Researcher: The target is YhcF, a bacterial DNA-binding transcriptional regulator of the GntR family: MILELTNDTPIYAQIAQAIEDNILKGIFKEEGVIPSTTEISVKFKINPATVAKGFNLLVDEGVIYKKRGVGMFVSTGSKNLLMEKRKDSFYKKYIVSLIEEAKRLDISTVDIINMIKKED

The starting design is a 79-residue minibinder: SEEEDIEEIAAILERVRELVEDGRWADARAAAEEYQRAVDPGADDSDGFFENPRVARKWQIFMQYVARIEAYEARQRAQ

Predicted structure:
Amino acid sequence: MILELTNDTPIYAQIAQAIEDNILKGIFKEEGVIPSTTEISVKFKINPATVAKGFNLLVDEGVIYKKRGVGMFVSTGSKNLLMEKRKDSFYKKYIVSLIEEAKRLDISTVDIINMIKKED
Amino acid sequence: SEEEDIEEIAAILERVRELVEDGRWADARAAAEEYQRAVDPGADDSDGFFENPRVARKWQIFMQYVARIEAYEARQRAQ
Repeated sequence: MILELTNDTPIYAQIAQAIEDNILKGIFKEEGVIPSTTEISVKFKINPATVAKGFNLLVDEGVIYKKRGVGMFVSTGSKNLLMEKRKDSFYKKYIVSLIEEAKRLDISTVDIINMIKKED
Repeated sequence: SEEEDIEEIAAILERVRELVEDGRWADARAAAEEYQRAVDPGADDSDGFFENPRVARKWQIFMQYVARIEAYEARQRAQ
């Protein structure tokens, strides 16, 4: 598992994001085991309660589940669920930021469209 | 109960301390893994177990022993 922490978002959210990324990449297989809360805590020097909060977000979304006495596992269908979540947020994360920066630089909508077509 | 849980993890942590001080590194690693399993909140620390100052302090002490175990293990890989 790769996790590179930054200072600009909550640590628990970064943990949840990293687990999602590993699921989307296929590193964590559906119905496969993922590292425990304390394994992540020890490896990355993160408070266990903070790691648990990140895991709790994913349990609440149905992305991972706890198998009593065994560990934490990737839910069946998680890859598709995560892809749909990312498509739903695509506008807010990428398009809004693009438009805001374009406004600051006086780049017109027509110019943006032409830039997109050039990279297509 | 929470008090019984704290007594249980305290006993494991004492074993980790003793094994590290005796230089029994493989046994110390095994005891450290036992501590991790015993305290693991999974995905829900809603009872605030790690907010308890006694538990938080024990985790800090535990991480100091983990650092000593890791230092030994790193030296073994370098040889």

How does it sit?

Modeller: The structures and binding effects here are all computed, not measured. The binder's second helix lies against target Ser36, Thr37 and Thr38, with hydrogen bonds from Gln36, Asp40 and Gly42. Its loop residue Phe50 rests on target Pro48. From its third helix, Trp59 covers target Thr38, Ser41, Val42 and Pro48, Met63 meets Val42 and Lys45, and Glu70 forms a salt bridge with that lysine.

Researcher: Binder Asp44, in helix 2, only grazes target Ala52. Does D44E hurt binding?

Modeller: No, it is predicted to help, and this mutant becomes the incumbent, the base for further mutations. Glu44 hydrogen-bonds to target Thr37, including its backbone, and packs against Thr37 and Met72. The extra methylene probably brings the carboxylate within reach.

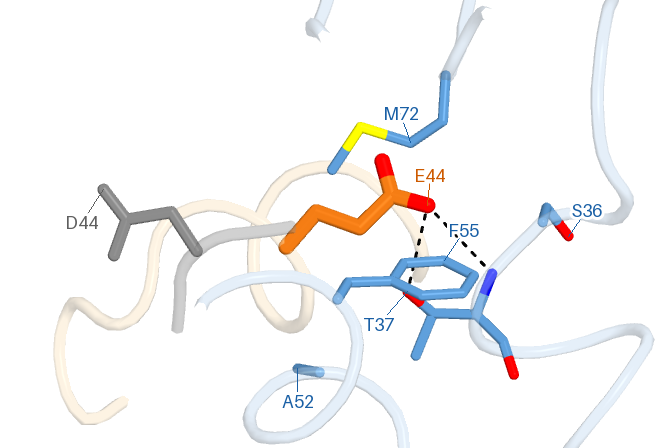
D44E near target Thr37, Ala52 and Met72, with the old side chain gray, the new one orange and target residues blue. Here and below, any dashes link polar atoms that lie close in one sampled model; only those that persist from model to model count as bonds in the text.

Researcher: Binder Gln36 lies against target Thr38 and Val42, its backbone hydrogen-bonded to Thr38. Does Q36L compromise binding relative to the incumbent?

Modeller: Yes, severely, in the prediction. Leucine touches the same residues, but the pose shifts, the backbone bond goes, and binder Asp40 and Glu44 lose their bonds to the target backbone. A branched side chain may fit poorly here.

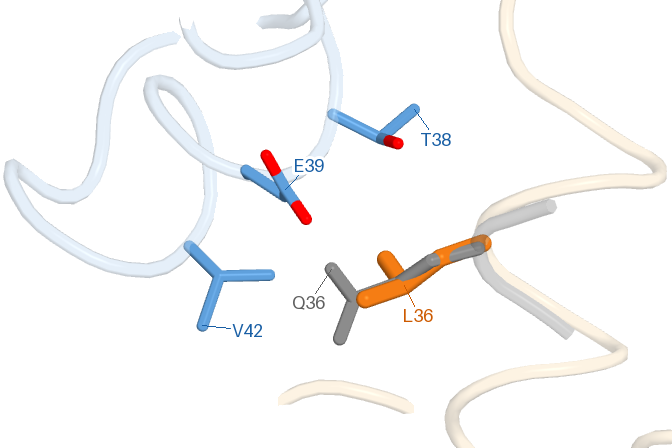
Q36L beside target Thr38, Glu39 and Val42.

Researcher: Binder Val66, in helix 3, just brushes target Val42. Is V66Y a stronger binder than the incumbent?

Modeller: No, it is predicted to be far weaker. Tyrosine does pack against Val42, but the binder moves and its Glu44 lets go of target Thr37. The ring's bulk seems to buy one contact at the expense of better ones.

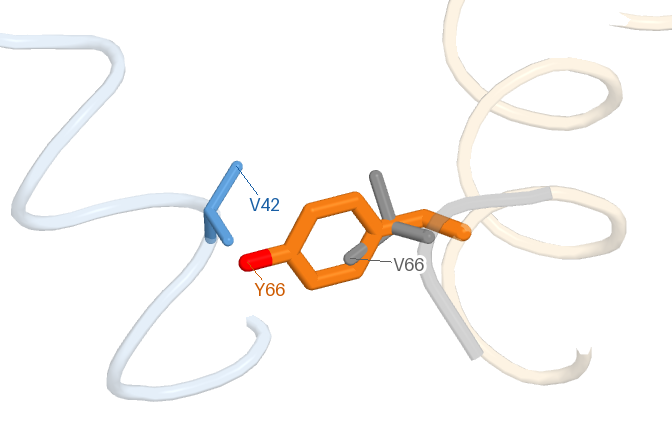
V66Y beside target Val42.

Researcher: Binder Phe62, on the same helix, also has little contact with target Val42. Would F62V help or hurt?

Modeller: Hurt, and badly: no reliable binding pose is predicted. So slight a contact doesn't explain that. The ring may support the binder's own helix packing.

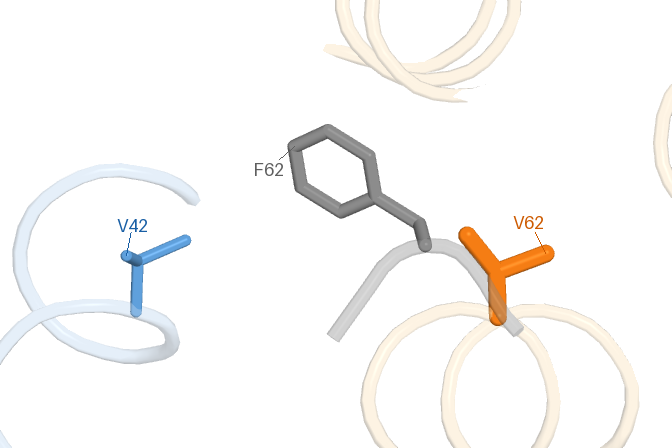
F62V near target Val42.

Researcher: Binder Asp40, in helix 2, hydrogen-bonds to target Ser36 and Thr38, including the latter's backbone. What happens to binding with D40L?

Modeller: It likely drops sharply, and the binder has no dependable placement. A small carboxylate suits this cluster of hydroxyl and backbone donors, and leucine's side chain cannot accept their hydrogen bonds.

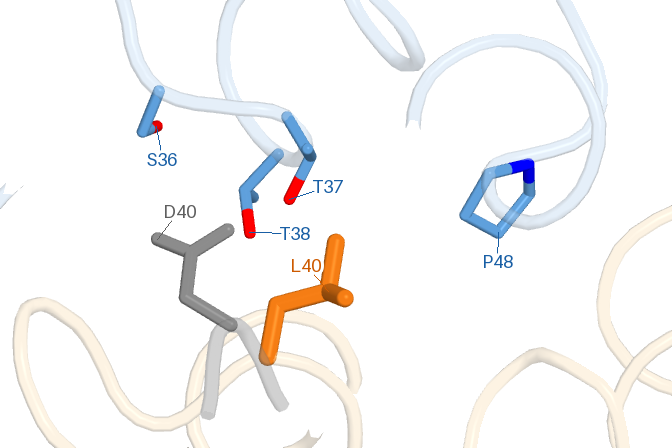
D40L near target Ser36, Thr37 and Thr38.

Researcher: Binder Glu44 holds target Thr37 and touches Met72. What is the impact of E44K on binding strength?

Modeller: Predicted strength falls a long way. The pose shifts, leaving Lys44 with only a bond from its backbone to target Lys66. Lysine cannot replace the carboxylate as an acceptor, and nearby target Lys66, Lys67 and Arg68 may repel it.

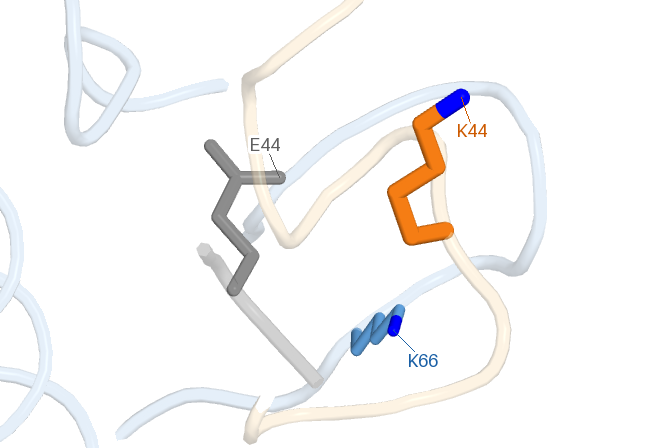
E44K beside target Lys66.

Researcher: Binder Gln36 contacts target Thr38 and Val42, while Phe50, in the loop, rests on target Pro48. Does Q36M/F50L hurt binding?

Modeller: No, the pair is predicted to help and becomes the incumbent. Met36 keeps the backbone bond and packing while adding target Glu39, and Leu50 reaches target Ala49 as well as Pro48. In the shifted pose, binder Trp59 hydrogen-bonds to target Ser41, though Asp40 loses its hydrogen bonds. Both new side chains may mould better to the surface, but neither can be credited alone.

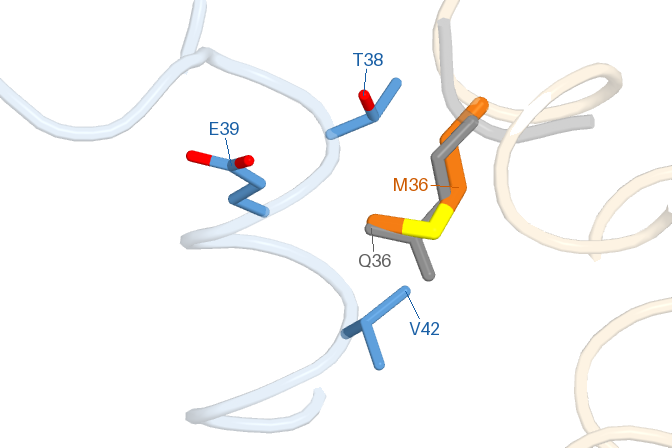
Q36M, from the double mutant, beside target Thr38, Glu39 and Val42.

Researcher: Binder Val39 and Asp40 now both lean on target Thr38. Does V39S/D40E compromise binding?

Modeller: Yes, heavily, with no convincing pose predicted. Serine offers less nonpolar surface to the threonine's methyl group, and glutamate may be too long for the spot. Either or both could be responsible.

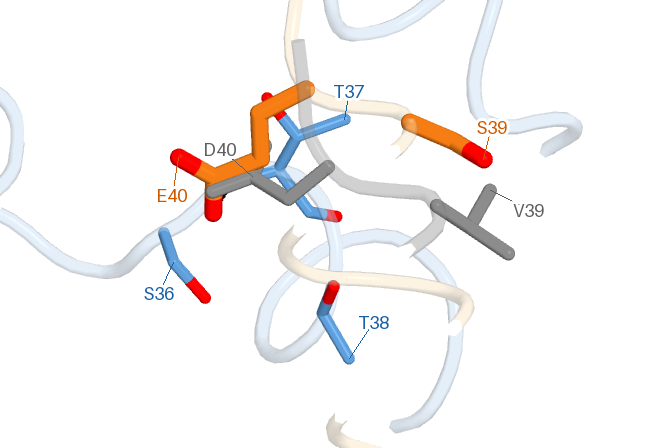
V39S/D40E near target Ser36, Thr37 and Thr38.

Researcher: Binder Asp45, in helix 2, has only fleeting contact with target Ala52. Is D45Y a stronger binder than the incumbent?

Modeller: No, it is predicted to be about equivalent, so Asp45 stays. Tyrosine finds no lasting partner on the target, and the gains and losses around it presumably cancel.

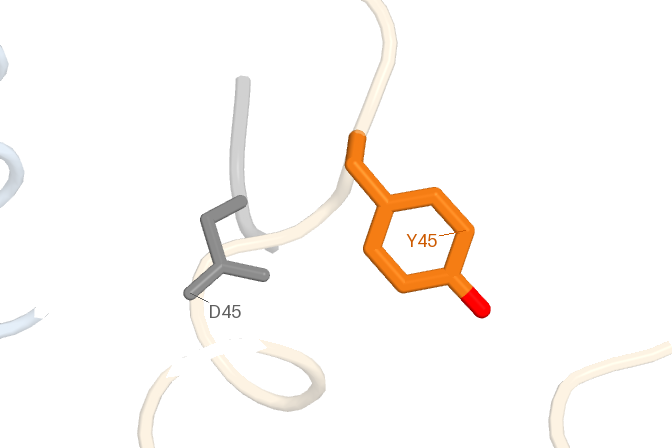
D45Y, with no target residue close enough to be drawn.

Researcher: Binder Met36 lies across target Thr38, Glu39 and Val42. Would M36E help or hurt?

Modeller: It is expected to hurt a great deal. Glutamate keeps the backbone bond and the packing with Thr38 and Val42, but loses Glu39. The two carboxylates probably repel each other.

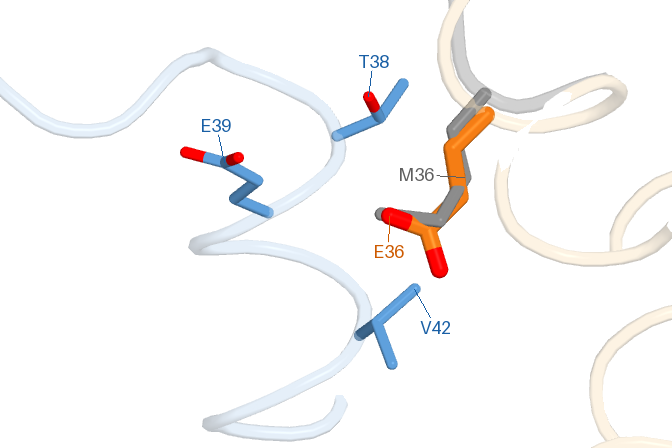
M36E beside target Thr38, Glu39 and Val42.

Researcher: Take Met36 on that same patch, together with binder Gln76, in helix 3, which has no regular target contact. What happens with M36I/Q76R?

Modeller: Binding likely falls steeply, and no trustworthy pose emerges. Isoleucine is branched, like the leucine tried at 36, which makes it the natural suspect, but Arg76 cannot be ruled out.

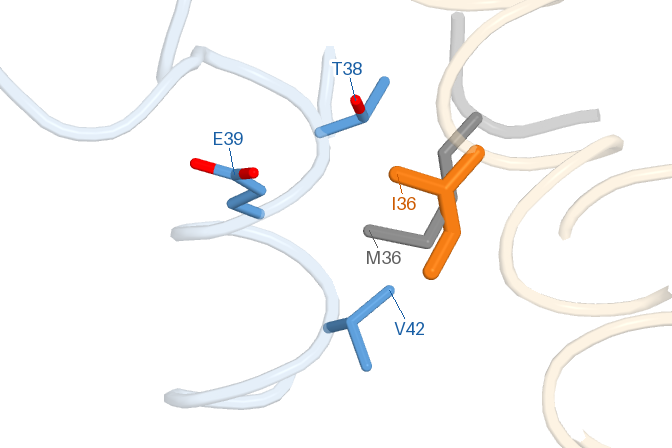
M36I, from the double mutant, near target Thr38, Glu39 and Val42.

Researcher: Binder Trp59 spans target Thr38, Ser41, Val42 and Pro48, and hydrogen-bonds to Ser41. How does W59T affect binding strength?

Modeller: Predicted strength decreases drastically, leaving no settled pose. The indole provides a broad nonpolar face and a hydrogen-bond donor together, and threonine is probably far too small to fill that role.

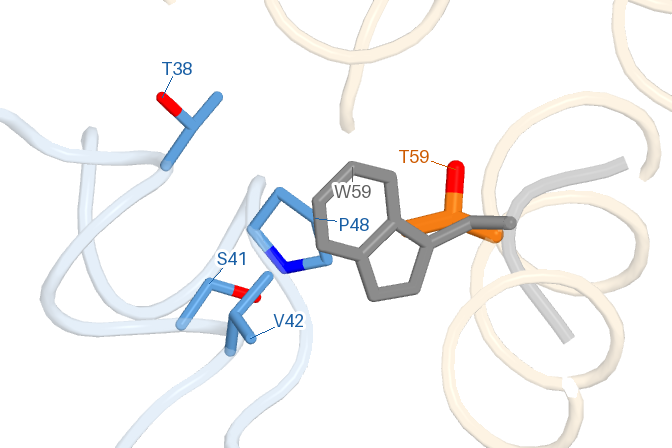
W59T near target Thr38, Ser41, Val42 and Pro48.

Researcher: Binder Leu50 sits against target Pro48 and Ala49. Does L50Y hurt binding?

Modeller: Yes, predicted binding is weaker, even though tyrosine keeps both contacts and adds target Thr37 and Ala52. The contacts don't account for the loss. Perhaps the larger ring or its hydroxyl is awkward to bury.

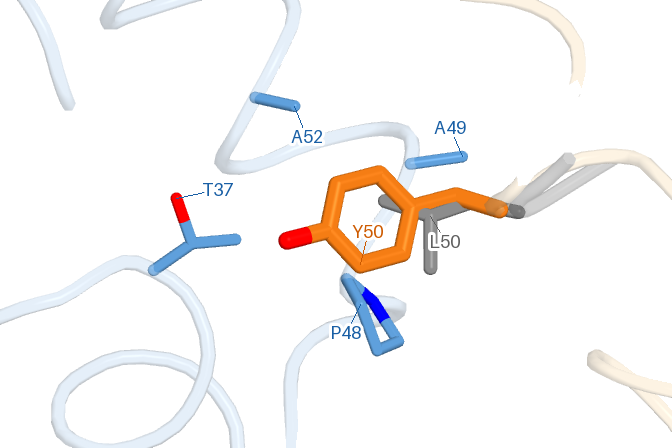
L50Y among target Thr37, Pro48, Ala49 and Ala52.

Researcher: Binder Phe62 still only skims target Val42. Does F62M compromise binding relative to the incumbent?

Modeller: Yes, greatly, and the prediction gives no credible pose. Neither valine nor the longer methionine substitutes, so greasiness alone seems insufficient. The flat, rigid ring may brace the binding face.

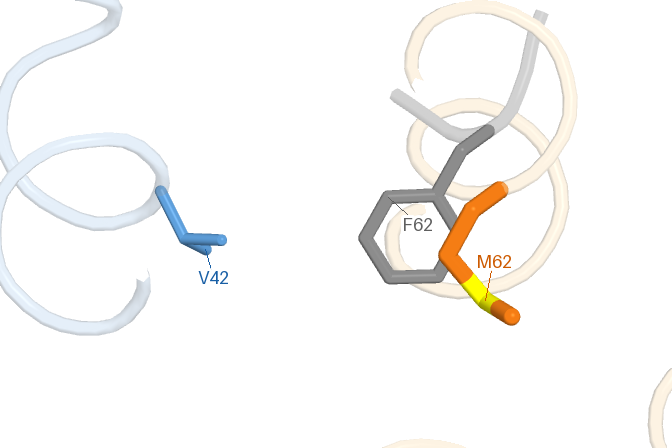
F62M near target Val42.

Researcher: Binder Pro41, in helix 2, touches target Thr37, and its backbone hydrogen-bonds to target Lys66. Is P41V a stronger binder than the incumbent?

Modeller: Yes, it is predicted to be stronger and becomes the incumbent. Valine makes no consistent target contact, but neighbouring Asp40 regains its hydrogen bonds to target Ser36 and Thr38. Removing proline's backbone constraint may let the aspartate settle into place.

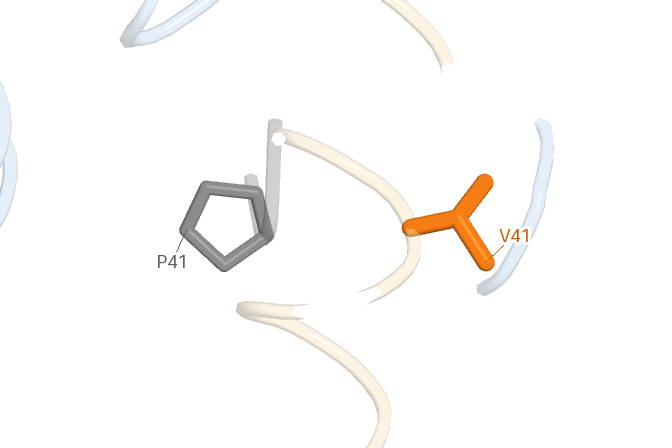
P41V, with no target residue close enough to be drawn.

Researcher: Binder Glu51, in the loop, touches target Ala49. Would E51Y help or hurt?

Modeller: Neither, really, by the prediction, so Glu51 stays. Tyrosine makes the same contact, which suggests an edge position that tolerates quite different side chains.

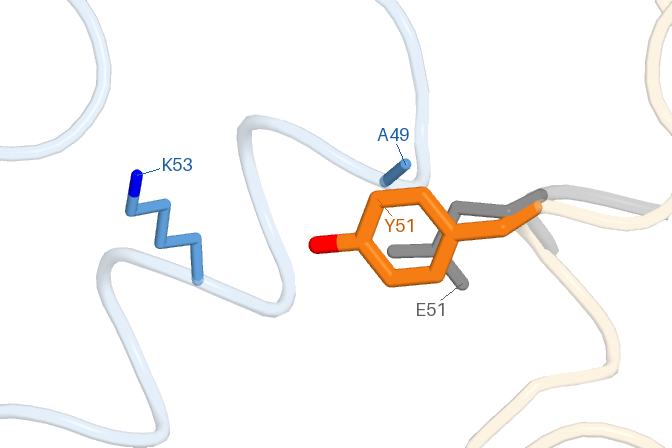
E51Y near target Ala49 and Lys53.

Researcher: Binder Glu44 now lies against target Arg68 and hydrogen-bonds to the backbone of Gly69. What happens with E44R?

Modeller: Binding likely goes far down, with no well-defined pose. As with lysine, an acceptor is lost and a positive charge would face a basic stretch of the target, a plausible reason for both results.

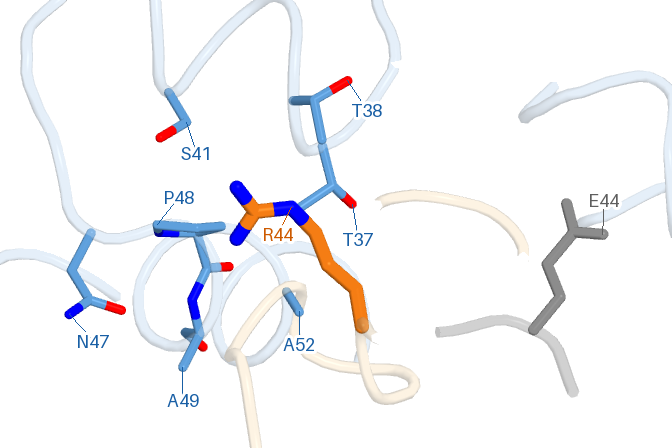
E44R laid onto the incumbent's pose, with target residues including Thr37, Thr38, Pro48 and Ala52.

Researcher: Which design is best overall?

Modeller: The one carrying Q36M/P41V/D44E/F50L, which has a confidently modelled interface and is predicted to bind far better than the start: SEEEDIEEIAAILERVRELVEDGRWADARAAAEEYMRAVDVGAEDSDGFLENPRVARKWQIFMQYVARIEAYEARQRAQ

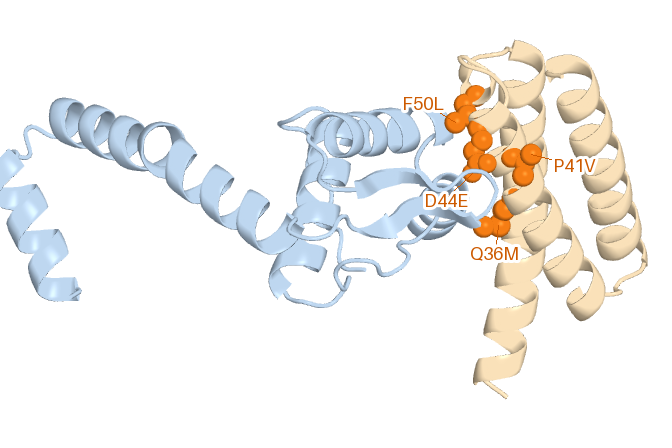
The final complex, with the target pale blue, the binder pale orange and the side chains that differ from the start as orange spheres.

Researcher: What does this target want from a binder?

Modeller: The predictions favor nonpolar cover over target Thr38, Val42, Pro48 and Ala49. Binder Trp59 is central, flanked by Val39, Met63, a compact Leu50 and a flexible, unbranched, uncharged residue at 36, such as methionine. Phe62 seems to be needed behind them despite its minimal contact.

Around that patch, they favor acidic binder residues: Asp40 for target Ser36 and Thr38, Glu44 for Arg68 and the Gly69 backbone, and Glu70 for Lys45. Binder Asp45 also ends up salt-bridged to Arg68, though it tolerated tyrosine earlier, as position 51 did. Valine is preferred to proline at 41.

On the binder, they argue against positive charge at 44, an acid or branching at 36, leucine at 40, shrinking Trp59, replacing the ring at 62, and tyrosine at 50 or 66, where added contact came with weaker predicted binding.